A phenylalanine on a helix of the target, an acetyltransferase annotated as a ribosomal protein N-acetylase, lay at the center of the site occupied by a 90-residue minibinder. All structures and binding effects described here were calculated, and confirming them would take experiments.

Target sequence: MSITTPPPVIHTHRLLLRPVRADDLKVAQAIHGDPQTNRYNPKGPSSLETTSSHLFNWIEHWKNKGFGYWAVCDRQQPEKVLGFGGLQDALFGSRSGLNLYFRFAVEAWGKGYASEMVEAALDLAFRHLARNEVIGLVRPDNLPSRRTLERARMTVDGELDDVPGQPHSLLYSLSAERYLSPESFM

Starting binder sequence: GDEVGPDDTPEGLAALAAAVKKIFNKAARKLRALGKNITNESYRKQNREMARDLRKFLDKHPGFSQRAQSDAYATLIELLLELKAELEAQ

Folding the sequences together gives this model.
């Protein structure tokens, strides 16, 4: 296995994954401000102000670290942003780790795009960034997102009181050891 | 297609551009005043303050389209990133 500088743009079967940029703000707001994409979010849809603050932080992470959250685009129509997601360094209480994030436009749901992006993110994390672990937080009642993480071989590894007054989020994780172990040898 | 709002006139868009410039210039002065004490959190703080200031302006002028509003926020992001690159090159 080779540890290399992560590529800035990744192609999957159907997706083009590229760094976020400031002119993604309109589509980022359309996705993050939609009540349907916030069904499980106790804080509700993002305002344009909040989305602008998050987008600045996402772009800054790319500049500081050389990786981050992608704009997830249609490979054949690269101007069409389907969602956002990828990897970012984060804190989970006192635990530091590599956060897996994804949020897709409603019209992109049910097509396996989240799973396709997640597989690219895990390959980046374990094969290019040489990280030991990937972590994802998900609300317990968000069954679609939980299924996406479980399909990617992530398992529950704890919980976090991330929104006071609400049920704790489930902390899913996957270790490099488990990811790199060939399942077919069994 | 993008909608056009009642304030998306040449005069309205010029006023929005002026507000964006004023908001950015305030943030830029605060960052330059920090000198060597600037941190990554300094830039994130100024981005949050600029976003809040622009929200206040837009709340008083509710006739701007979503495109005009998002373009204004994106402009502030770009200006701040450019300033950050300038200051870090010093």
């Amino acid at each position: 296995m080779s540890i290399t500088t992560p590529p800035p743009v990744i192609h999957t079967h159907r997706l083009l994954l590229r760094p976020v940029r400031a002119d993604d703000l309109k589509v980022a707001q359309a996705i993050h401000g939609d009540p349907q994409t916030n069904r499980y979010n106790p804080k509700g849809p993002s305002s344009l102000e909040t989305t602008s603050s998050h987008l600045f932080n996402w772009i800054e992470h790319w500049k500081n670290k050389g990786f981050g959250y992608w704009a997830v685009c249609d490979r054949q129509q690269p101007e069409k942003v389907l969602g956002f997601g990828g990897l970012q360094d984060a804190l989970f209480g006192s635990r530091s780790g590599l956060n897996l994030y994804f949020r897709f436009a409603v019209e992109a749901w049910g097509k396996g795009y989240a799973s396709e992006m997640v597989e690219a993110a895990l390959d980046l994390a374990f094969r290019h960034l040489a990280r030991n672990e990937v972590i994802g937080l998900v609300r317990p009642d968000n069954l679609p997102s939980r299924r996406t993480l479980e399909r990617a071989r992530m398992t529950v590894d704890g919980e976090l009181d991330d929104v006071p007054g609400q049920p704790h989020s489930l902390l899913y994780s996957l270790s490099a050891e488990r990811y790199l172990s060939p399942e077919s040898f069994m | 297609g993008d909608e056009v709002g009642p304030d998306d006139t040449p005069e309205g868009l010029a006023a929005l551009a002026a507000a964006v410039k004023k908001i950015f210039n305030k943030a830029a002065r605060k960052l330059r005043a920090l000198g060597k004490n600037i941190t990554n959190e300094s830039y994130r703080k100024q981005n949050r303050e600029m976003a809040r200031d622009l929200r206040k302006f837009l709340d008083k002028h509710p006739g701007f389209s979503q495109r005009a509003q998002s373009d204004a926020y994106a402009t502030l992001i770009e200006l701040l990133l450019e300033l950050k690159a300038e200051l870090e090159a010093q």

This phenylalanine, F56, was surrounded by binder residues Y43, R44 and N47 from helix 2 and I77, L80 and L81 from helix 3. Helix 3 also covered target A22, L25 and L48, while salt bridges joined binder D2 to target K26 and binder R44 to target E60. Each round made one substitution in the best design so far.

In round 1, I77N was predicted to destabilize the complex severely. The isoleucine, on helix 3, had rested against target A22, S52, L55 and F56, and with asparagine the binder could not be placed reliably. A polar amide was probably a poor match for this largely nonpolar patch.

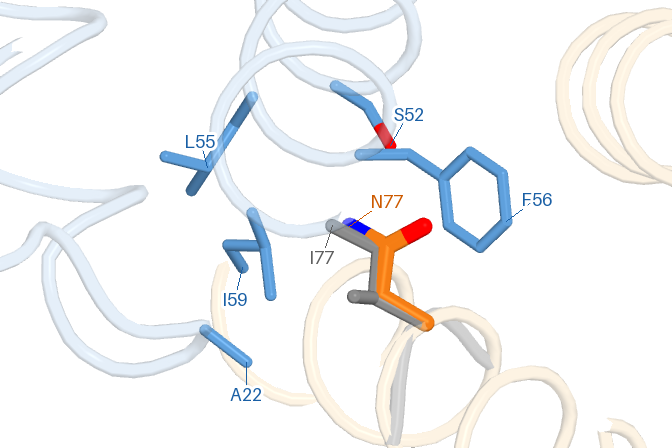
I77N laid onto the earlier design's pose, with the old side chain gray, the new one orange, and target A22, S52, L55, F56 and I59 blue. Throughout, dashed lines are the polar contacts of just the one model drawn; the description keeps to bonds found in a majority of the models.

In round 2, I77L reduced predicted binding. Leucine still met target A22, L55 and F56 but no longer S52, and binder Y73 and L81 lost their packing against target S52 and K63, respectively. Binder R44 exchanged packing for a hydrogen bond at target N57, while target K63 gained a salt bridge with binder E88 but lay near the like charge of binder K84. Since leucine and isoleucine are isomers, shape appeared to matter here as well as hydrophobicity.

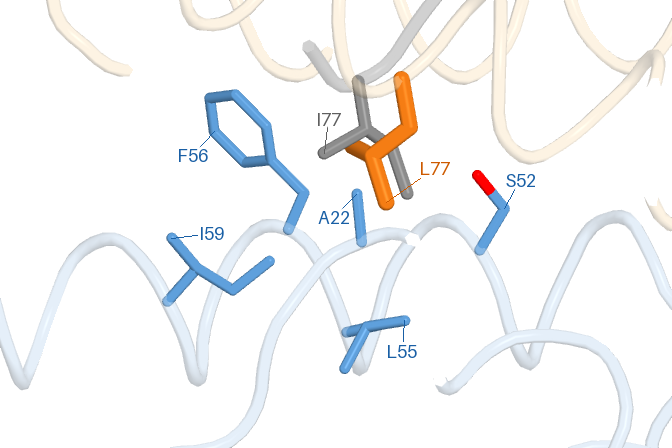
I77L with target A22, S52, L55, F56 and I59.

Y73S, in round 3, was strongly disfavored by the calculation. The helix 3 tyrosine had stretched across target L25, L48, E49 and S52, whereas serine offered only a hydrogen bond to S52. That bond apparently could not replace the broad surface of the ring.

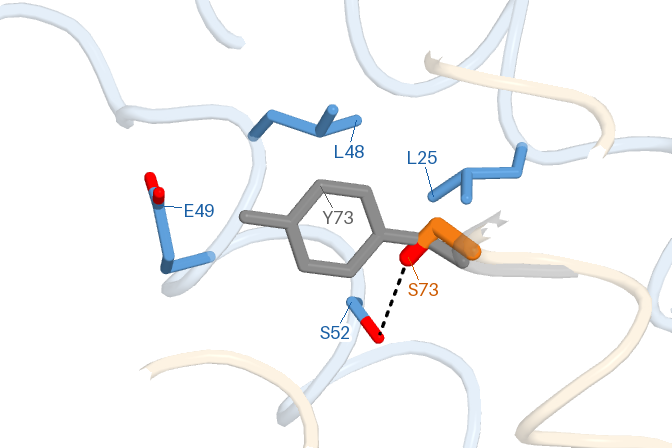
Y73S with target L25, L48, E49 and S52.

In round 4, E78Q left predicted binding essentially unchanged and was not kept. The glutamate on helix 3 had packed against target A22, which glutamine only grazed. Neither the charge nor that contact seemed to contribute much.

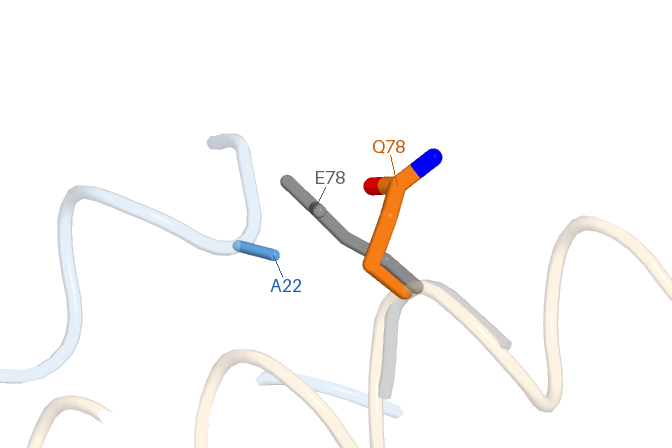
E78Q beside target A22.

Round 5 tested I77T, which was computed to be highly unfavorable. No dependable binding arrangement emerged to replace the one in which isoleucine met target A22, S52, L55 and F56. Threonine shares isoleucine's beta branch but is smaller and carries a hydroxyl, suggesting that branching alone was insufficient.

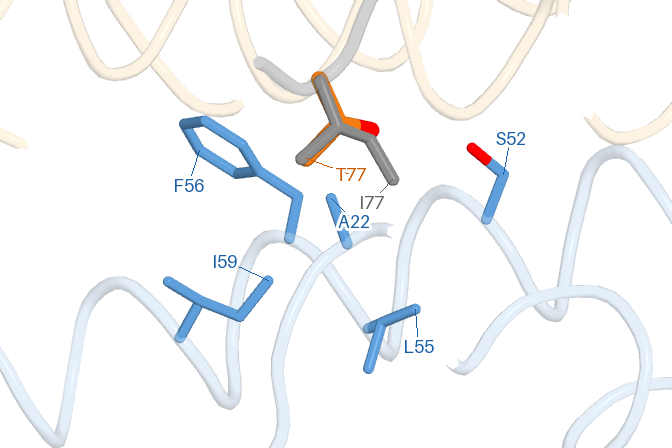
I77T with target A22, S52, L55, F56 and I59.

In round 6, Y73N sharply reduced predicted binding. Without the ring lying on target L25, L48, E49 and S52, the binder's position became uncertain. As with serine, a small polar residue seemed unable to stand in for tyrosine.

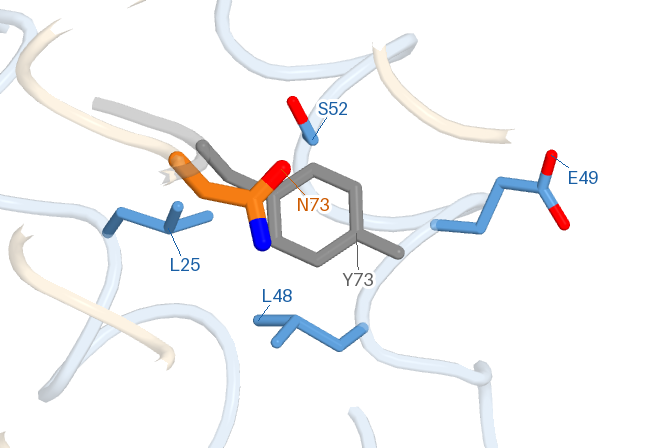
Y73N with target L25, L48, E49 and S52.

Y43R, in round 7, was predicted to destabilize the complex, so the starting sequence remained the best design so far. This helix 2 position gave up its packing against target F56 for a salt bridge with target E60, and neighboring binder R44 also lost touch with F56. The ion pair, which must compete with water, may have been worth less than the contact between aromatic rings.

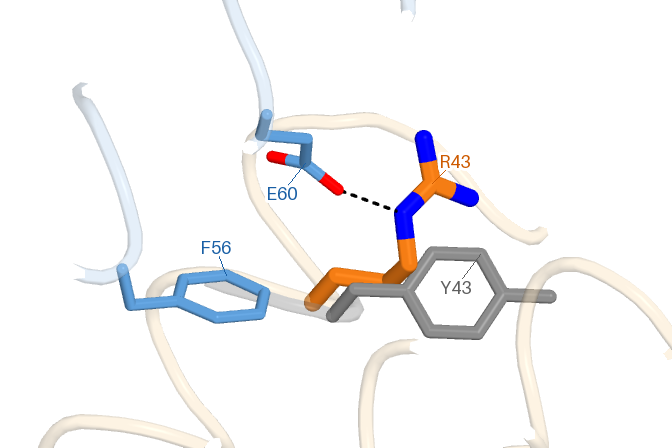
Y43R with target F56 and E60.

In round 8, L80A was computed to be favorable and was carried forward. Alanine on helix 3 still packed against target F56, as leucine had, although binder R44 lost contact with F56 and binder A74 with target L25. The contacts did not account for the gain. One possibility was that the smaller side chain eased crowding around the phenylalanine.

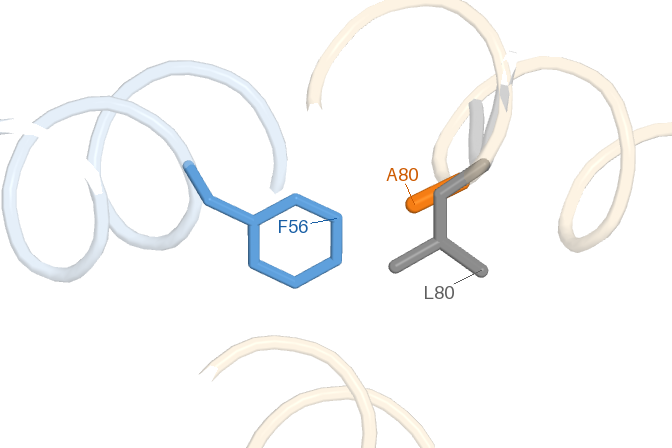
L80A beside target F56.

Round 9 added Q69I to the L80A design, and the calculation disfavored it. The helix 3 glutamine had only skimmed target L48, whereas isoleucine packed against it. Why this closer nonpolar contact came at a cost was unclear, and glutamine was retained.

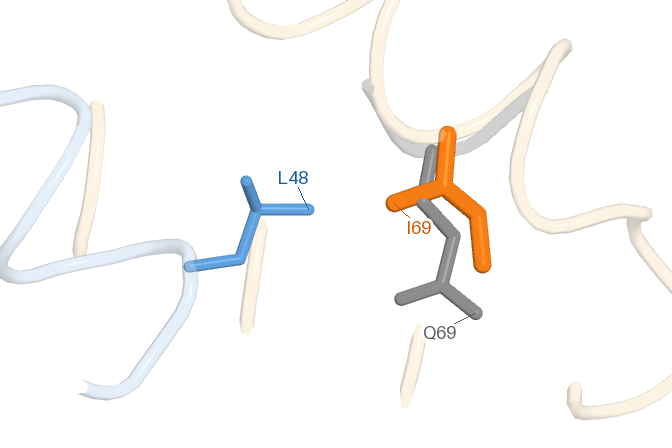
Q69I beside target L48.

In round 10, E78D was computed to be roughly neutral and was not adopted. The shorter aspartate kept the charge but made only marginal contact with target A22, where glutamate had packed. Together with E78Q, this suggested that the position tolerated conservative changes.

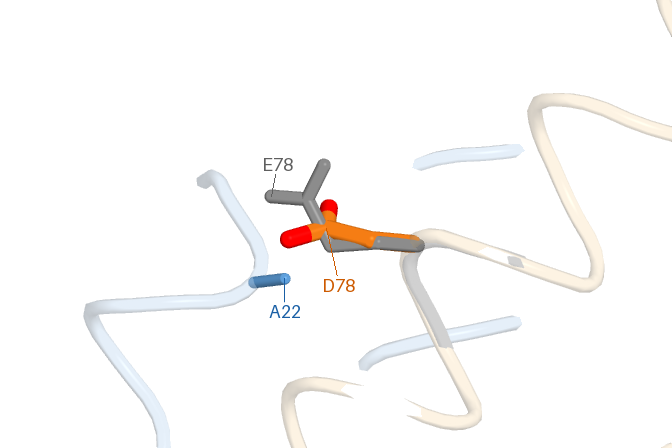
E78D beside target A22.

S70I, in round 11, was predicted to stabilize the complex and joined L80A in the best design so far. The helix 3 serine had packed only against target K26, while isoleucine also reached target L25 and L48. Covering these leucines with a hydrocarbon side chain probably outweighed the contact that binder Y73 lost with L25.

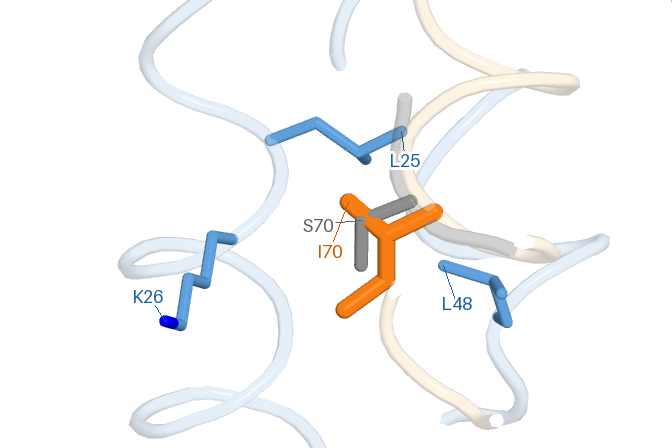
S70I with target L25, K26 and L48.

In round 12, E3D made no appreciable difference to the predicted binding of the S70I/L80A design and was set aside. Neither acidic residue at this loop position held a persistent contact with the target. The neighboring salt bridge between binder D2 and target K26 disappeared, which hinted that it added little.

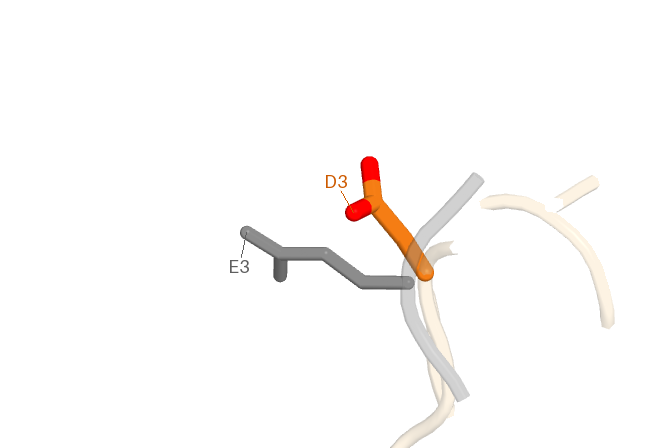
E3D, with no target residue close enough to be drawn.

Round 13 tested R48I, which was computed to be unfavorable and was dropped. Both arginine and isoleucine at this helix 2 position merely brushed target S53, so the contacts offered no explanation. Isoleucine may have suited the binder's own helix less well.

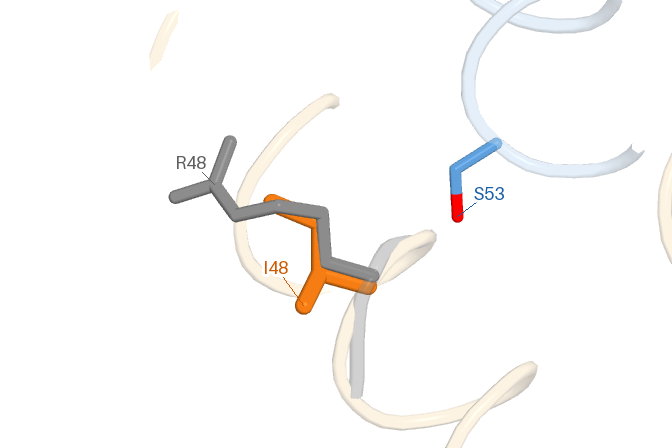
R48I beside target S53.

With R55H, in round 14, predicted binding stayed about the same, and arginine was kept. In the best design so far, this helix 2 arginine both packed against target E49 and formed a salt bridge with it. Histidine preserved only the packing, implying that the charge pair was dispensable.

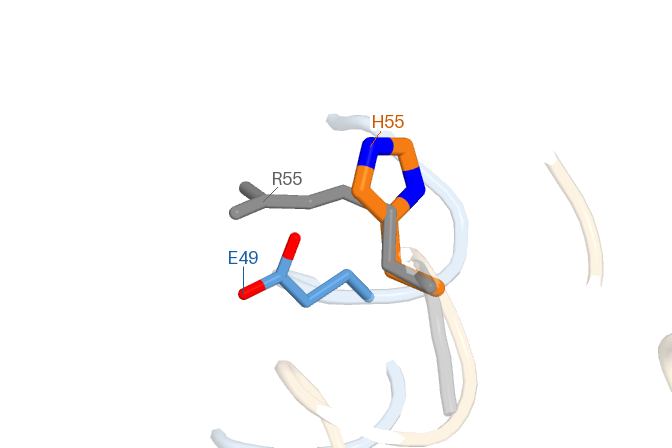
R55H beside target E49.

In round 15, N47Y was favored by the calculation and was adopted. The helix 2 asparagine had packed against target F56 alone. Tyrosine maintained that contact, extended over target S52 and S53, and formed a hydrogen bond to S52. The ring plausibly filled more of the interface while supplying a polar partner for the serine, although these contributions were not separated.

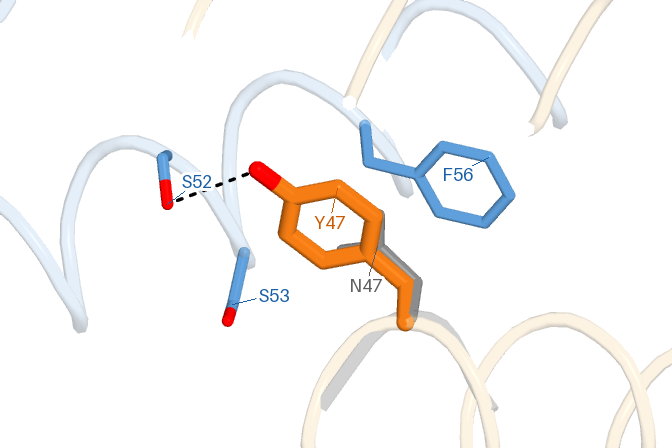
N47Y with target S52, S53 and F56.

The best design overall was N47Y/S70I/L80A. Its predicted binding was greatly improved over that of the starting binder, and its interface was modelled with confidence.

Final binder sequence: GDEVGPDDTPEGLAALAAAVKKIFNKAARKLRALGKNITNESYRKQYREMARDLRKFLDKHPGFSQRAQIDAYATLIELALELKAELEAQ

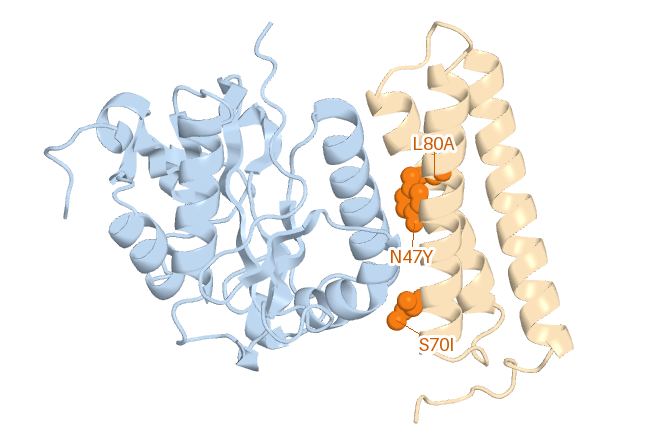
The final complex, with the target pale blue, the binder pale orange and the N47Y/S70I/L80A side chains as orange spheres.

Taken together, the predictions favored a binder that fitted nonpolar and aromatic side chains closely around target F56 and the adjoining surface of A22, L25, L48 and L55. On binder helix 3, they favored isoleucine at 77, even over leucine, along with tyrosine at 73, isoleucine at 70 to reach the target leucines, and a small alanine at 80. On helix 2, they favored tyrosines at 43 and 47 against target F56, the latter also hydrogen-bonded to target S52. Binder L81 packed against target F56, I59 and K63, and binder R44 and K84 paired with target E60, but these positions were not varied.

The changes to avoid, according to the calculations, were above all small polar residues at binder positions 73 and 77, followed by arginine at 43 and isoleucine at 48 or 69. The substitutions tried at 3, 55 and 78 mattered little. An added salt bridge or hydrophobic contact did not by itself ensure better predicted binding, which appeared to depend on how well each side chain's size and shape suited its part of the site.